Mutations in a nanobody directed at (+)-neomenthol dehydrogenase

The target was (+)-neomenthol dehydrogenase from fabids, possibly a single domain of it, with the sequence: MHRWGSKETVVVVTGGNRGIGFEICRQLAGHGVTVVLTSRDESVGVESAKVLQEGGLMEVACHQLDILDPSSINQFADWLKENYGGLDILVSF

The binder was a nanobody of 113 residues, starting from: QVQLQESGGGLVQAGGSLRLSCAASGNNIRYHGVGWYRQAPGKEREFVAAIGSTGVTKYADSVKGRFTISRDNAKNTVYLQMNSLKPEDTAVYYCASRGNRYWGQGTQVTVSS

The two are predicted to dock like this:
Amino acid sequence: MHRWGSKETVVVVTGGNRGIGFEICRQLAGHGVTVVLTSRDESVGVESAKVLQEGGLMEVACHQLDILDPSSINQFADWLKENYGGLDILVSF
Amino acid sequence: QVQLQESGGGLVQAGGSLRLSCAASGNNIRYHGVGWYRQAPGKEREFVAAIGSTGVTKYADSVKGRFTISRDNAKNTVYLQMNSLKPEDTAVYYCASRGNRYWGQGTQVTVSS
Repeated sequence: MHRWGSKETVVVVTGGNRGIGFEICRQLAGHGVTVVLTSRDESVGVESAKVLQEGGLMEVACHQLDILDPSSINQFADWLKENYGGLDILVSF
Repeated sequence: QVQLQESGGGLVQAGGSLRLSCAASGNNIRYHGVGWYRQAPGKEREFVAAIGSTGVTKYADSVKGRFTISRDNAKNTVYLQMNSLKPEDTAVYYCASRGNRYWGQGTQVTVSS
């Protein structure tokens, strides 16, 4: 049951398109956690999010993120601020 | 702040059609899924349809083949096309987003026999 005005807890998963990162996204979202799946390649991340949504996890979000690219990091940080007000937990692989 | 506004409800005869709209502000439907739910008097709220940020759709069995969910990212709006309406579709229809954290105020759909 949702309470009006409750702050949304946001978990960002780097490398969420494959392997351990993907499974963490699946399990967290399956428990109702707000998950942002990130990947270096935008199209691969979108496809990974699509798989999770087809499995019923309709609220999984995705965004491009390359932690070695300052421009990507800045764009992602701006997007997080605009859409979520920031992040609460970062899971990096 | 996230706000969702439903519109398009009304009175329609059985077999008729309606198109509901869910206009969002503060919530970019390009990145967030939107679901439709309905609640008839004396009943619990039930899932109707959802569309994910990637375009994946899901429908309750009771509406498959009759209802179609779609979106227009440019207008930040999600639609529910309801065809072949039945009296049992009578309910207040709500849209919700962000894991059902945010809800609209609802729009009444009444299907007369």

Residues are numbered sequentially along each chain, not by an antibody scheme. All structures and binding outcomes were computed, and none was measured in an experiment.

The target's site included a helix bearing K50, Q53 and E54, a loop bearing M58 and E59, a helical patch of W79, N83 and Y84, and E8 near the N-terminus. Initially, the binder's CDR1 met target W79 and Y84, its CDR2 lay against the Q53 helix, and its CDR3 reached target E8, E59, N83 and Y84. The starting design served as the first running best.

For the V56R mutant, the predicted strength of binding shrank sharply. The CDR2 valine had rested against target K50, Q53, E54 and M58, whereas with arginine no reliable pose emerged. A long, charged side chain may have fitted this surface poorly, but there were no dependable contacts to confirm it.

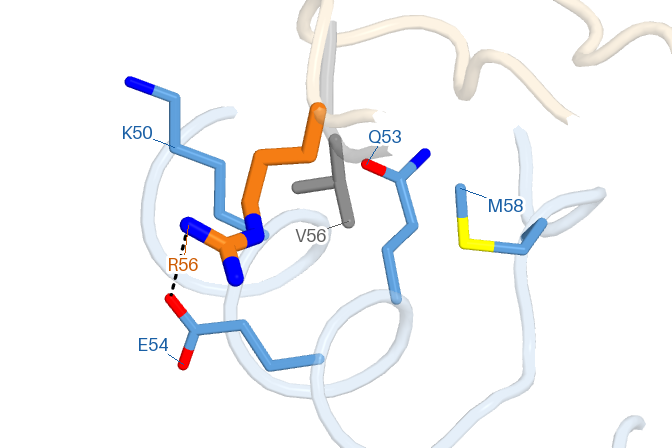
V56R beside target K50, Q53, E54 and M58, with the old side chain in gray, the new one in orange and target residues in blue. Throughout, dashed lines are the polar contacts of just the one model drawn; the text counts only contacts that most of the models share.

The modelled interface after G52S, N100E and R101I was plausibly more stable. In CDR2, the serine gave a hydroxyl to a position that had only grazed the target, hydrogen bonding to target Q53 and touching M58. In CDR3, the previously unengaged position 100 formed a salt bridge with target K7, while the isoleucine leaned on K7 in place of the arginine's contacts with S6 and E8. Binder R98 lost its salt bridge to target E8. The three mutations shared the credit and were carried forward together.

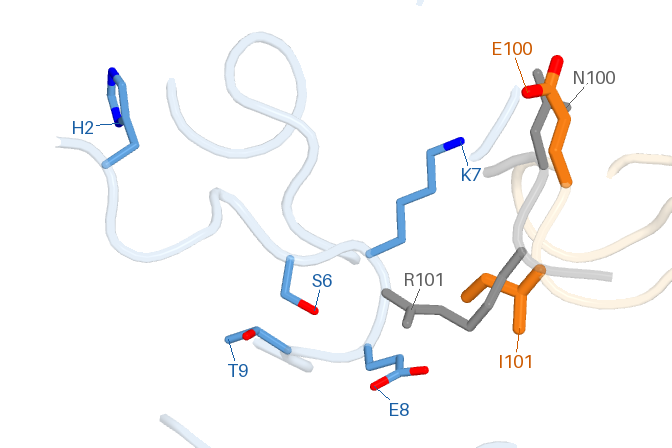
R101I and N100E near target S6, K7 and E8.

With S53N and G99N, the bottom line was poorer predicted binding. Binder N53 hydrogen bonded to target Q53 as the serine had. In CDR3, N99 kept the backbone bond to target E59 and added one to T34, but lost the glycine's bond to K7. This exchange did not clearly explain the decline.

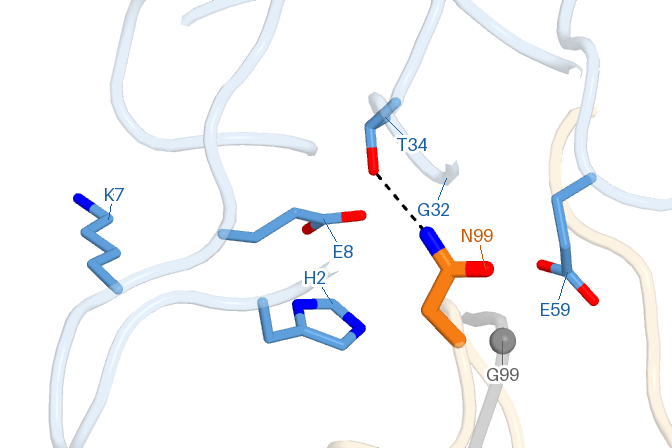
G99N among target K7, E8, T34 and E59.

As a result of G33T and K58P, predicted affinity roughly held. The CDR1 threonine traded the glycine's backbone bond to target E59 for a bond to the backbone of M58, and the CDR2 proline sat more closely against that methionine than the lysine had. Binder E100 lost its salt bridge to target K7. Gains and losses may have cancelled, and neither mutation was kept.

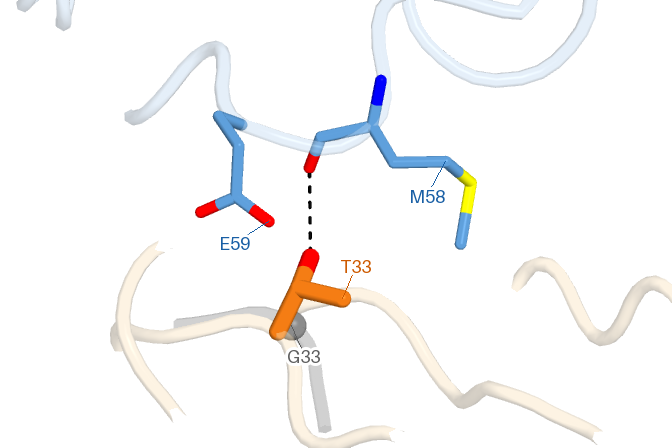
G33T beside target M58 and E59.

For the mutant combining G33A and I101R, the computed binding affinity improved. The alanine gave up the backbone bond to target E59 and made only glancing contact. The restored arginine left target K7 for a salt bridge with E8, and binder R98 regained its own bridge to E8, although the links from G99 and E100 to target K7 disappeared. Pairing arginines with this glutamate probably helped, but the alanine's share was not isolated. The running best now carried G33A, G52S and N100E.

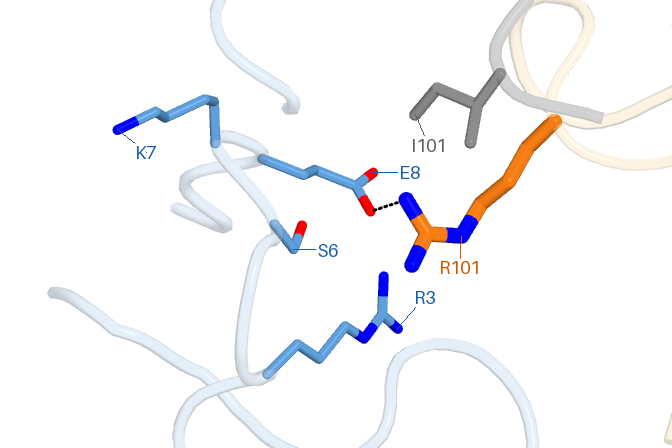
I101R near target R3, S6, K7 and E8.

When the binder carried the reversion S52G, its predicted affinity for the target fell. The serine's hydrogen bond to target Q53 and its close contact with M58 were lost, and new contacts from binder T54 to target A49 and Q53 evidently did not compensate. This single change showed the serine's value in the model, and it stayed.

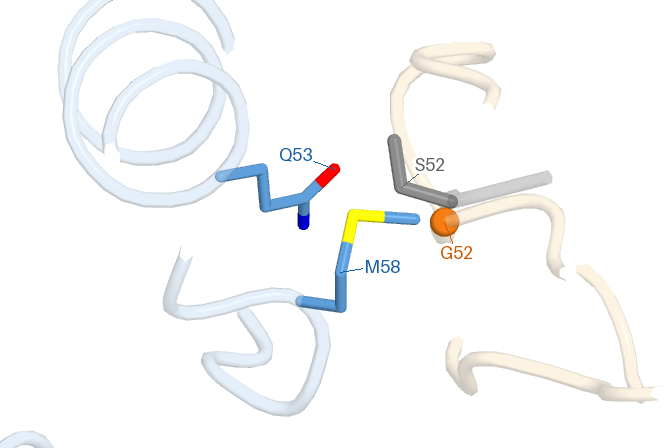
S52G beside target Q53 and M58.

For the V56H mutant, the expected strength of binding shrank. Histidine still met target Q53, E54 and M58 but lost the valine's contact with K50. The decline came despite a new salt bridge from binder R30 to target E42, suggesting that a flat ring fitted this helix less well than a compact, branched side chain.

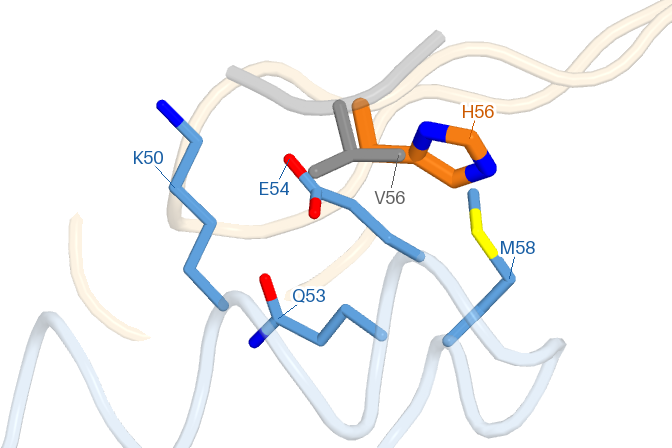
V56H against target K50, Q53, E54 and M58.

After S53N and R101Q, the predicted interface was plausibly less stable. The asparagine again preserved the hydrogen bond to target Q53, while the neutral glutamine lost the salt bridge to E8 and only brushed the target. The missing charge was a reasonable explanation, although S53N had now appeared in two weaker mutants and could also have contributed.

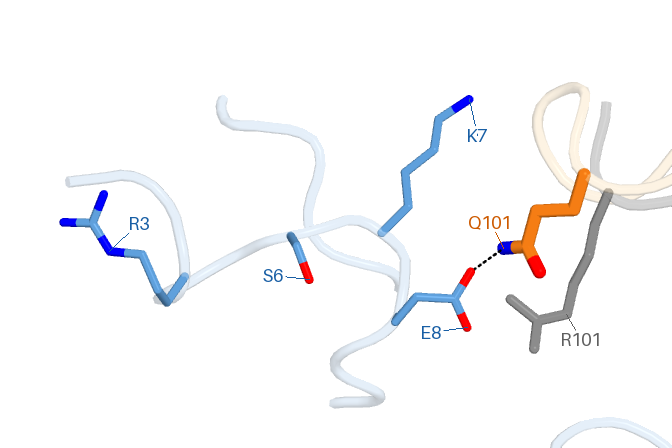
R101Q near target K7 and E8.

The net prediction for G26D and R98K was essentially unaffected binding. The CDR1 aspartate brought a previously unengaged position close to the like charge of target E82. The lysine touched target N83 but lacked the arginine's bridge to E8, its bond to the N83 backbone and its contact with Y84. New hydrogen bonds from binder N28 to target E82 and from binder H32 to target Y84 may have offset these costs. The running best was unchanged.

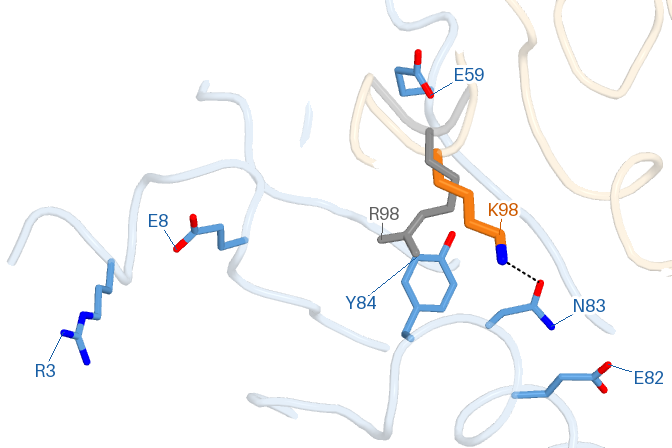
R98K among target E8, E82, N83 and Y84.

As a result of Y31R and R98Y, predicted affinity decreased steeply. The CDR1 arginine kept the tyrosine's contact with target W79, formed a salt bridge with E42 and reached C62 and H63. Binder Y98 engaged target N83 and Y84 but could not supply a positive charge to E8. The pose shifted, so the attractive new contacts belonged to a different and apparently poorer arrangement.

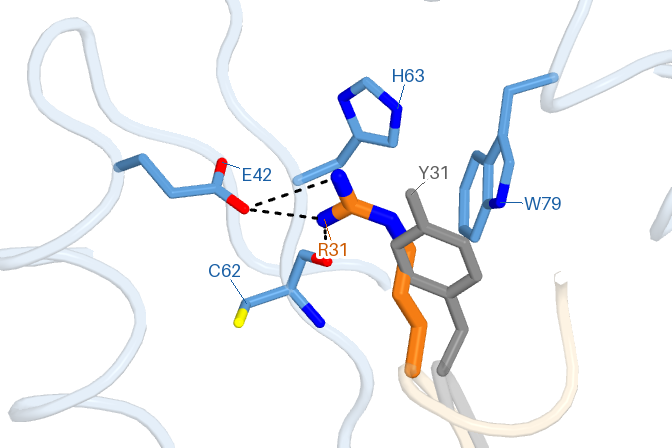
Y31R among target E42, C62, H63 and W79.

For the H32Q, A33D and G99L mutant, the modelled affinity declined greatly. Binder Q32 kept a hydrogen bond to target N83 but lost the histidine ring's packing against N83 and Y84. The pose changed, placing the aspartate against target W4 and the leucine against Y84, while binder S52 and S53 lost contacts with target Q53. An acid at position 33 may have been unwelcome near target E59, though the three effects could not be separated.

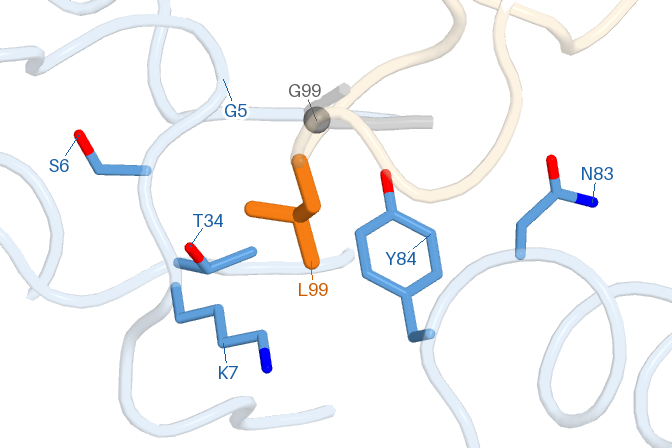
G99L near target T34, N83 and Y84, with the old binder laid onto the new pose.

With Y31I, A33K and S53V in the binder, its predicted affinity fell a long way. The isoleucine lost the aromatic contact with target W79, and the valine, lacking a hydroxyl, exchanged the bond to Q53 for contact with A61. Binder H32 also lost its bond to target N83. These losses presumably outweighed the lysine's new salt bridge to target E59.

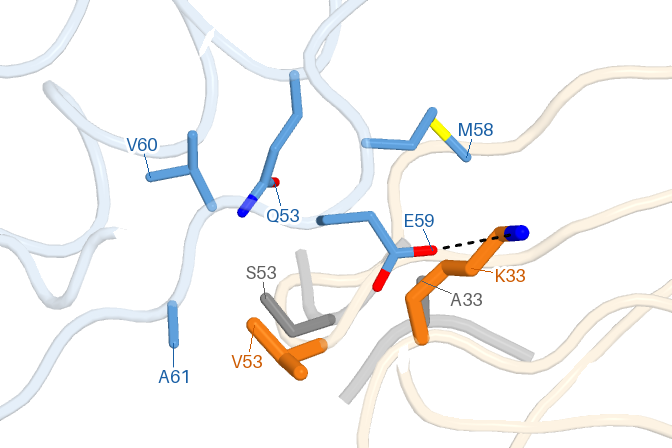
A33K and S53V near target Q53, M58, E59 and A61.

For the A33L, T54R and R101N mutant, the computed strength of binding shrank markedly. The leucine pressed more fully against target M58 and E59. The CDR2 arginine reached target V46 but bonded to Q53 through backbone in place of the threonine's side-chain bond, and the asparagine replaced the E8 salt bridge with a hydrogen bond to target S6. Binder V56 also lost target K50. Both the added bulk and the lost bridge were possible causes.

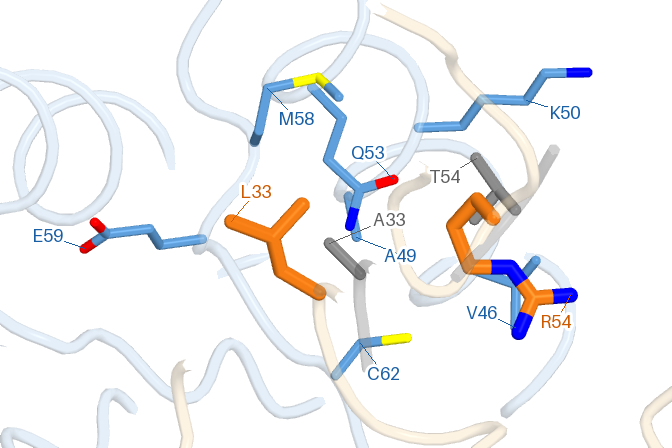
T54R and A33L near target V46, K50, Q53, M58 and E59.

The modelled interface after S53W and V56I was plausibly much less stable. The tryptophan gave up target Q53, bonding instead to the V60 backbone and lying against A61 and C62. The isoleucine kept the helix contacts but lost target M58, and binder R101 lost its bridge to E8. Enlarging two CDR2 residues may have disturbed the seating of the whole binder.

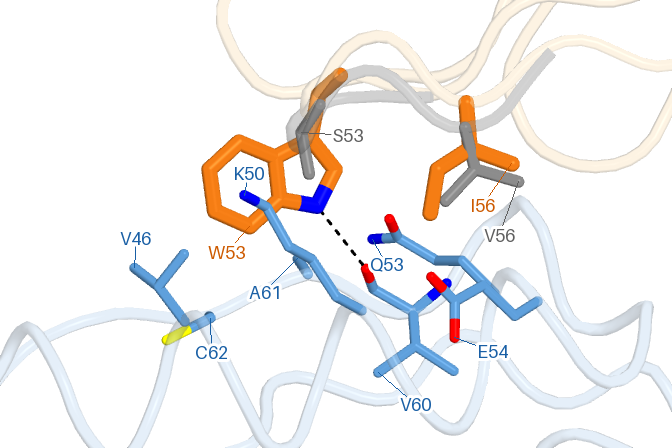
V56I and S53W near target K50, Q53, E54, V60 and A61.

The bottom line on V56Y was poorer predicted binding. Like histidine, tyrosine retained target Q53, E54 and M58 but lost K50, which supported the inference that this position suited valine better than a ring.

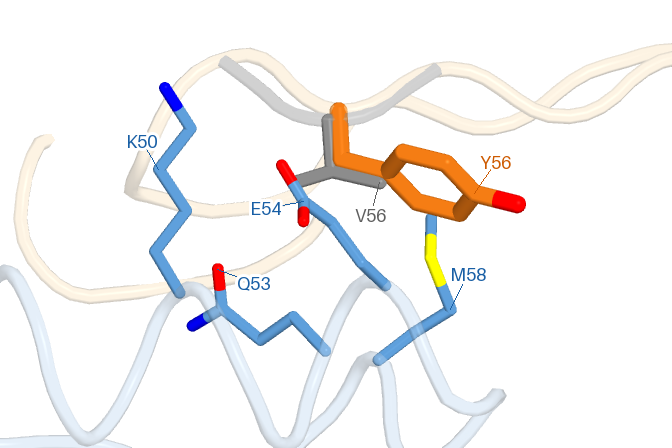
V56Y against target K50, Q53, E54 and M58.

As a result of Y31L and S52K, expected affinity decreased sharply. The mutations removed the ring that had met target W79 and the hydroxyl that had bonded to Q53. The mutant could not be placed reliably on the target, so neither its new contacts nor the share of each mutation could be judged.

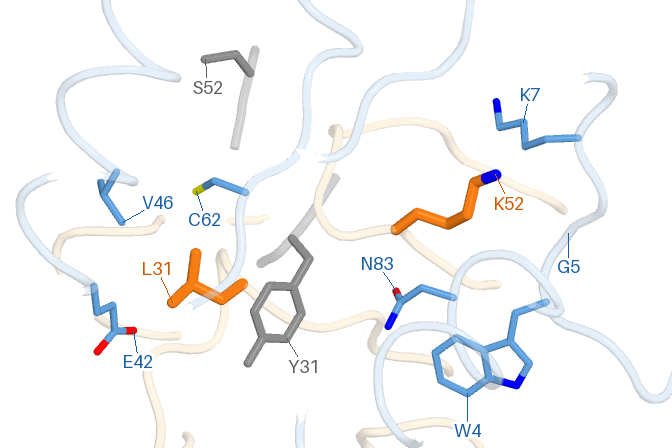
Y31L and S52K, with target residues including K7, E42, V46 and C62.

For the mutant carrying G99L alone, the predicted binding affinity improved. The leucine replaced the glycine's backbone bond to target E59 with side-chain packing, plausibly against the glutamate's aliphatic portion. Binder N27 gained a hydrogen bond to target N83 and binder Y31 reached target H63, while binder R98 lost its bond to the N83 backbone. The earlier decline involving G99L therefore probably arose from H32Q, A33D or the combination. The leucine joined the running best.

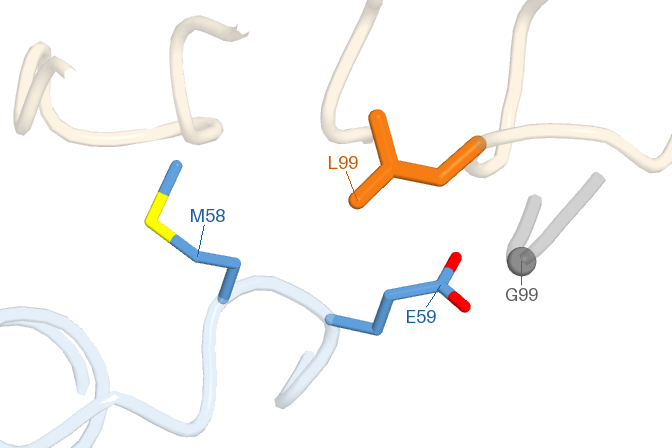
G99L beside target M58 and E59.

When the binder carried R98G and R101K, its predicted affinity fell substantially. Both arginines had formed salt bridges with target E8, and R98 had also lain against Y84. Neither replacement held a steady contact, even though lysine kept the charge. The pose shifted and the newly gained CDR1 contacts vanished, suggesting that the arginines together had helped to orient the binder.

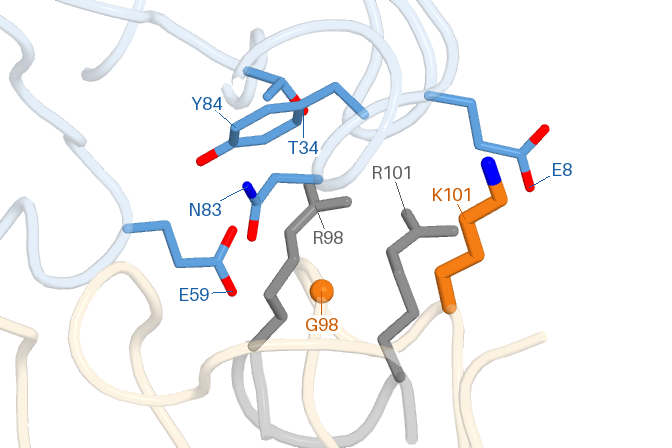
R98G and R101K near target E8, E59, N83 and Y84.

The best design overall carried G33A, G52S, G99L and N100E. It had a confidently modelled interface and was predicted to bind far better than the starting design. Its sequence was: QVQLQESGGGLVQAGGSLRLSCAASGNNIRYHAVGWYRQAPGKEREFVAAISSTGVTKYADSVKGRFTISRDNAKNTVYLQMNSLKPEDTAVYYCASRLERYWGQGTQVTVSS

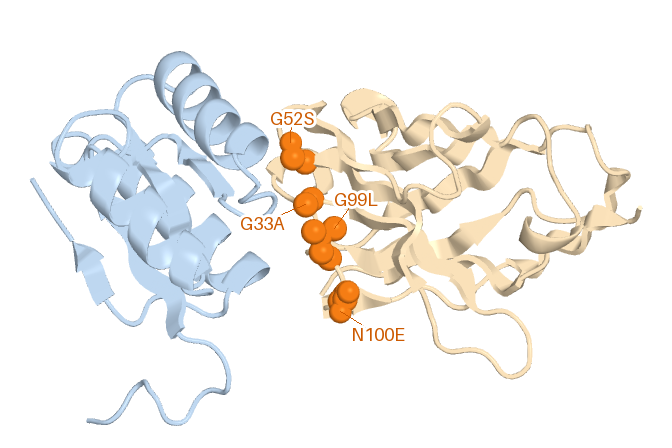
The whole final complex, with the target in pale blue, the binder in pale orange and the side chains that differ from the start as orange spheres.

Against the target's Q53 helix, the predictions favored small hydroxyl-bearing residues at binder positions 52, 53 and 54, all hydrogen bonding to Q53, and a compact valine at 56 spanning target K50 to M58. Against target W79, N83 and Y84, they favored the rings of binder Y31 and H32, although these were only ever replaced alongside other mutations. In CDR3, they favored leucine at 99 against target E59 and arginines at 98 and 101 facing E8, with lysine at 98 tolerated in one combination. Binder A33 and E100 were retained without evidence of individual benefit.

The predictions disfavored rings or arginine at binder position 56, loss of the serine at 52, and removal of both CDR3 arginines. Large or charged residues at 33 and replacements of S53 appeared only in mutants predicted to be weaker, always with other changes. A new salt bridge was not enough in itself, and the models generally favored additions that left the binder seated on target Q53, the aromatic patch and E8 together.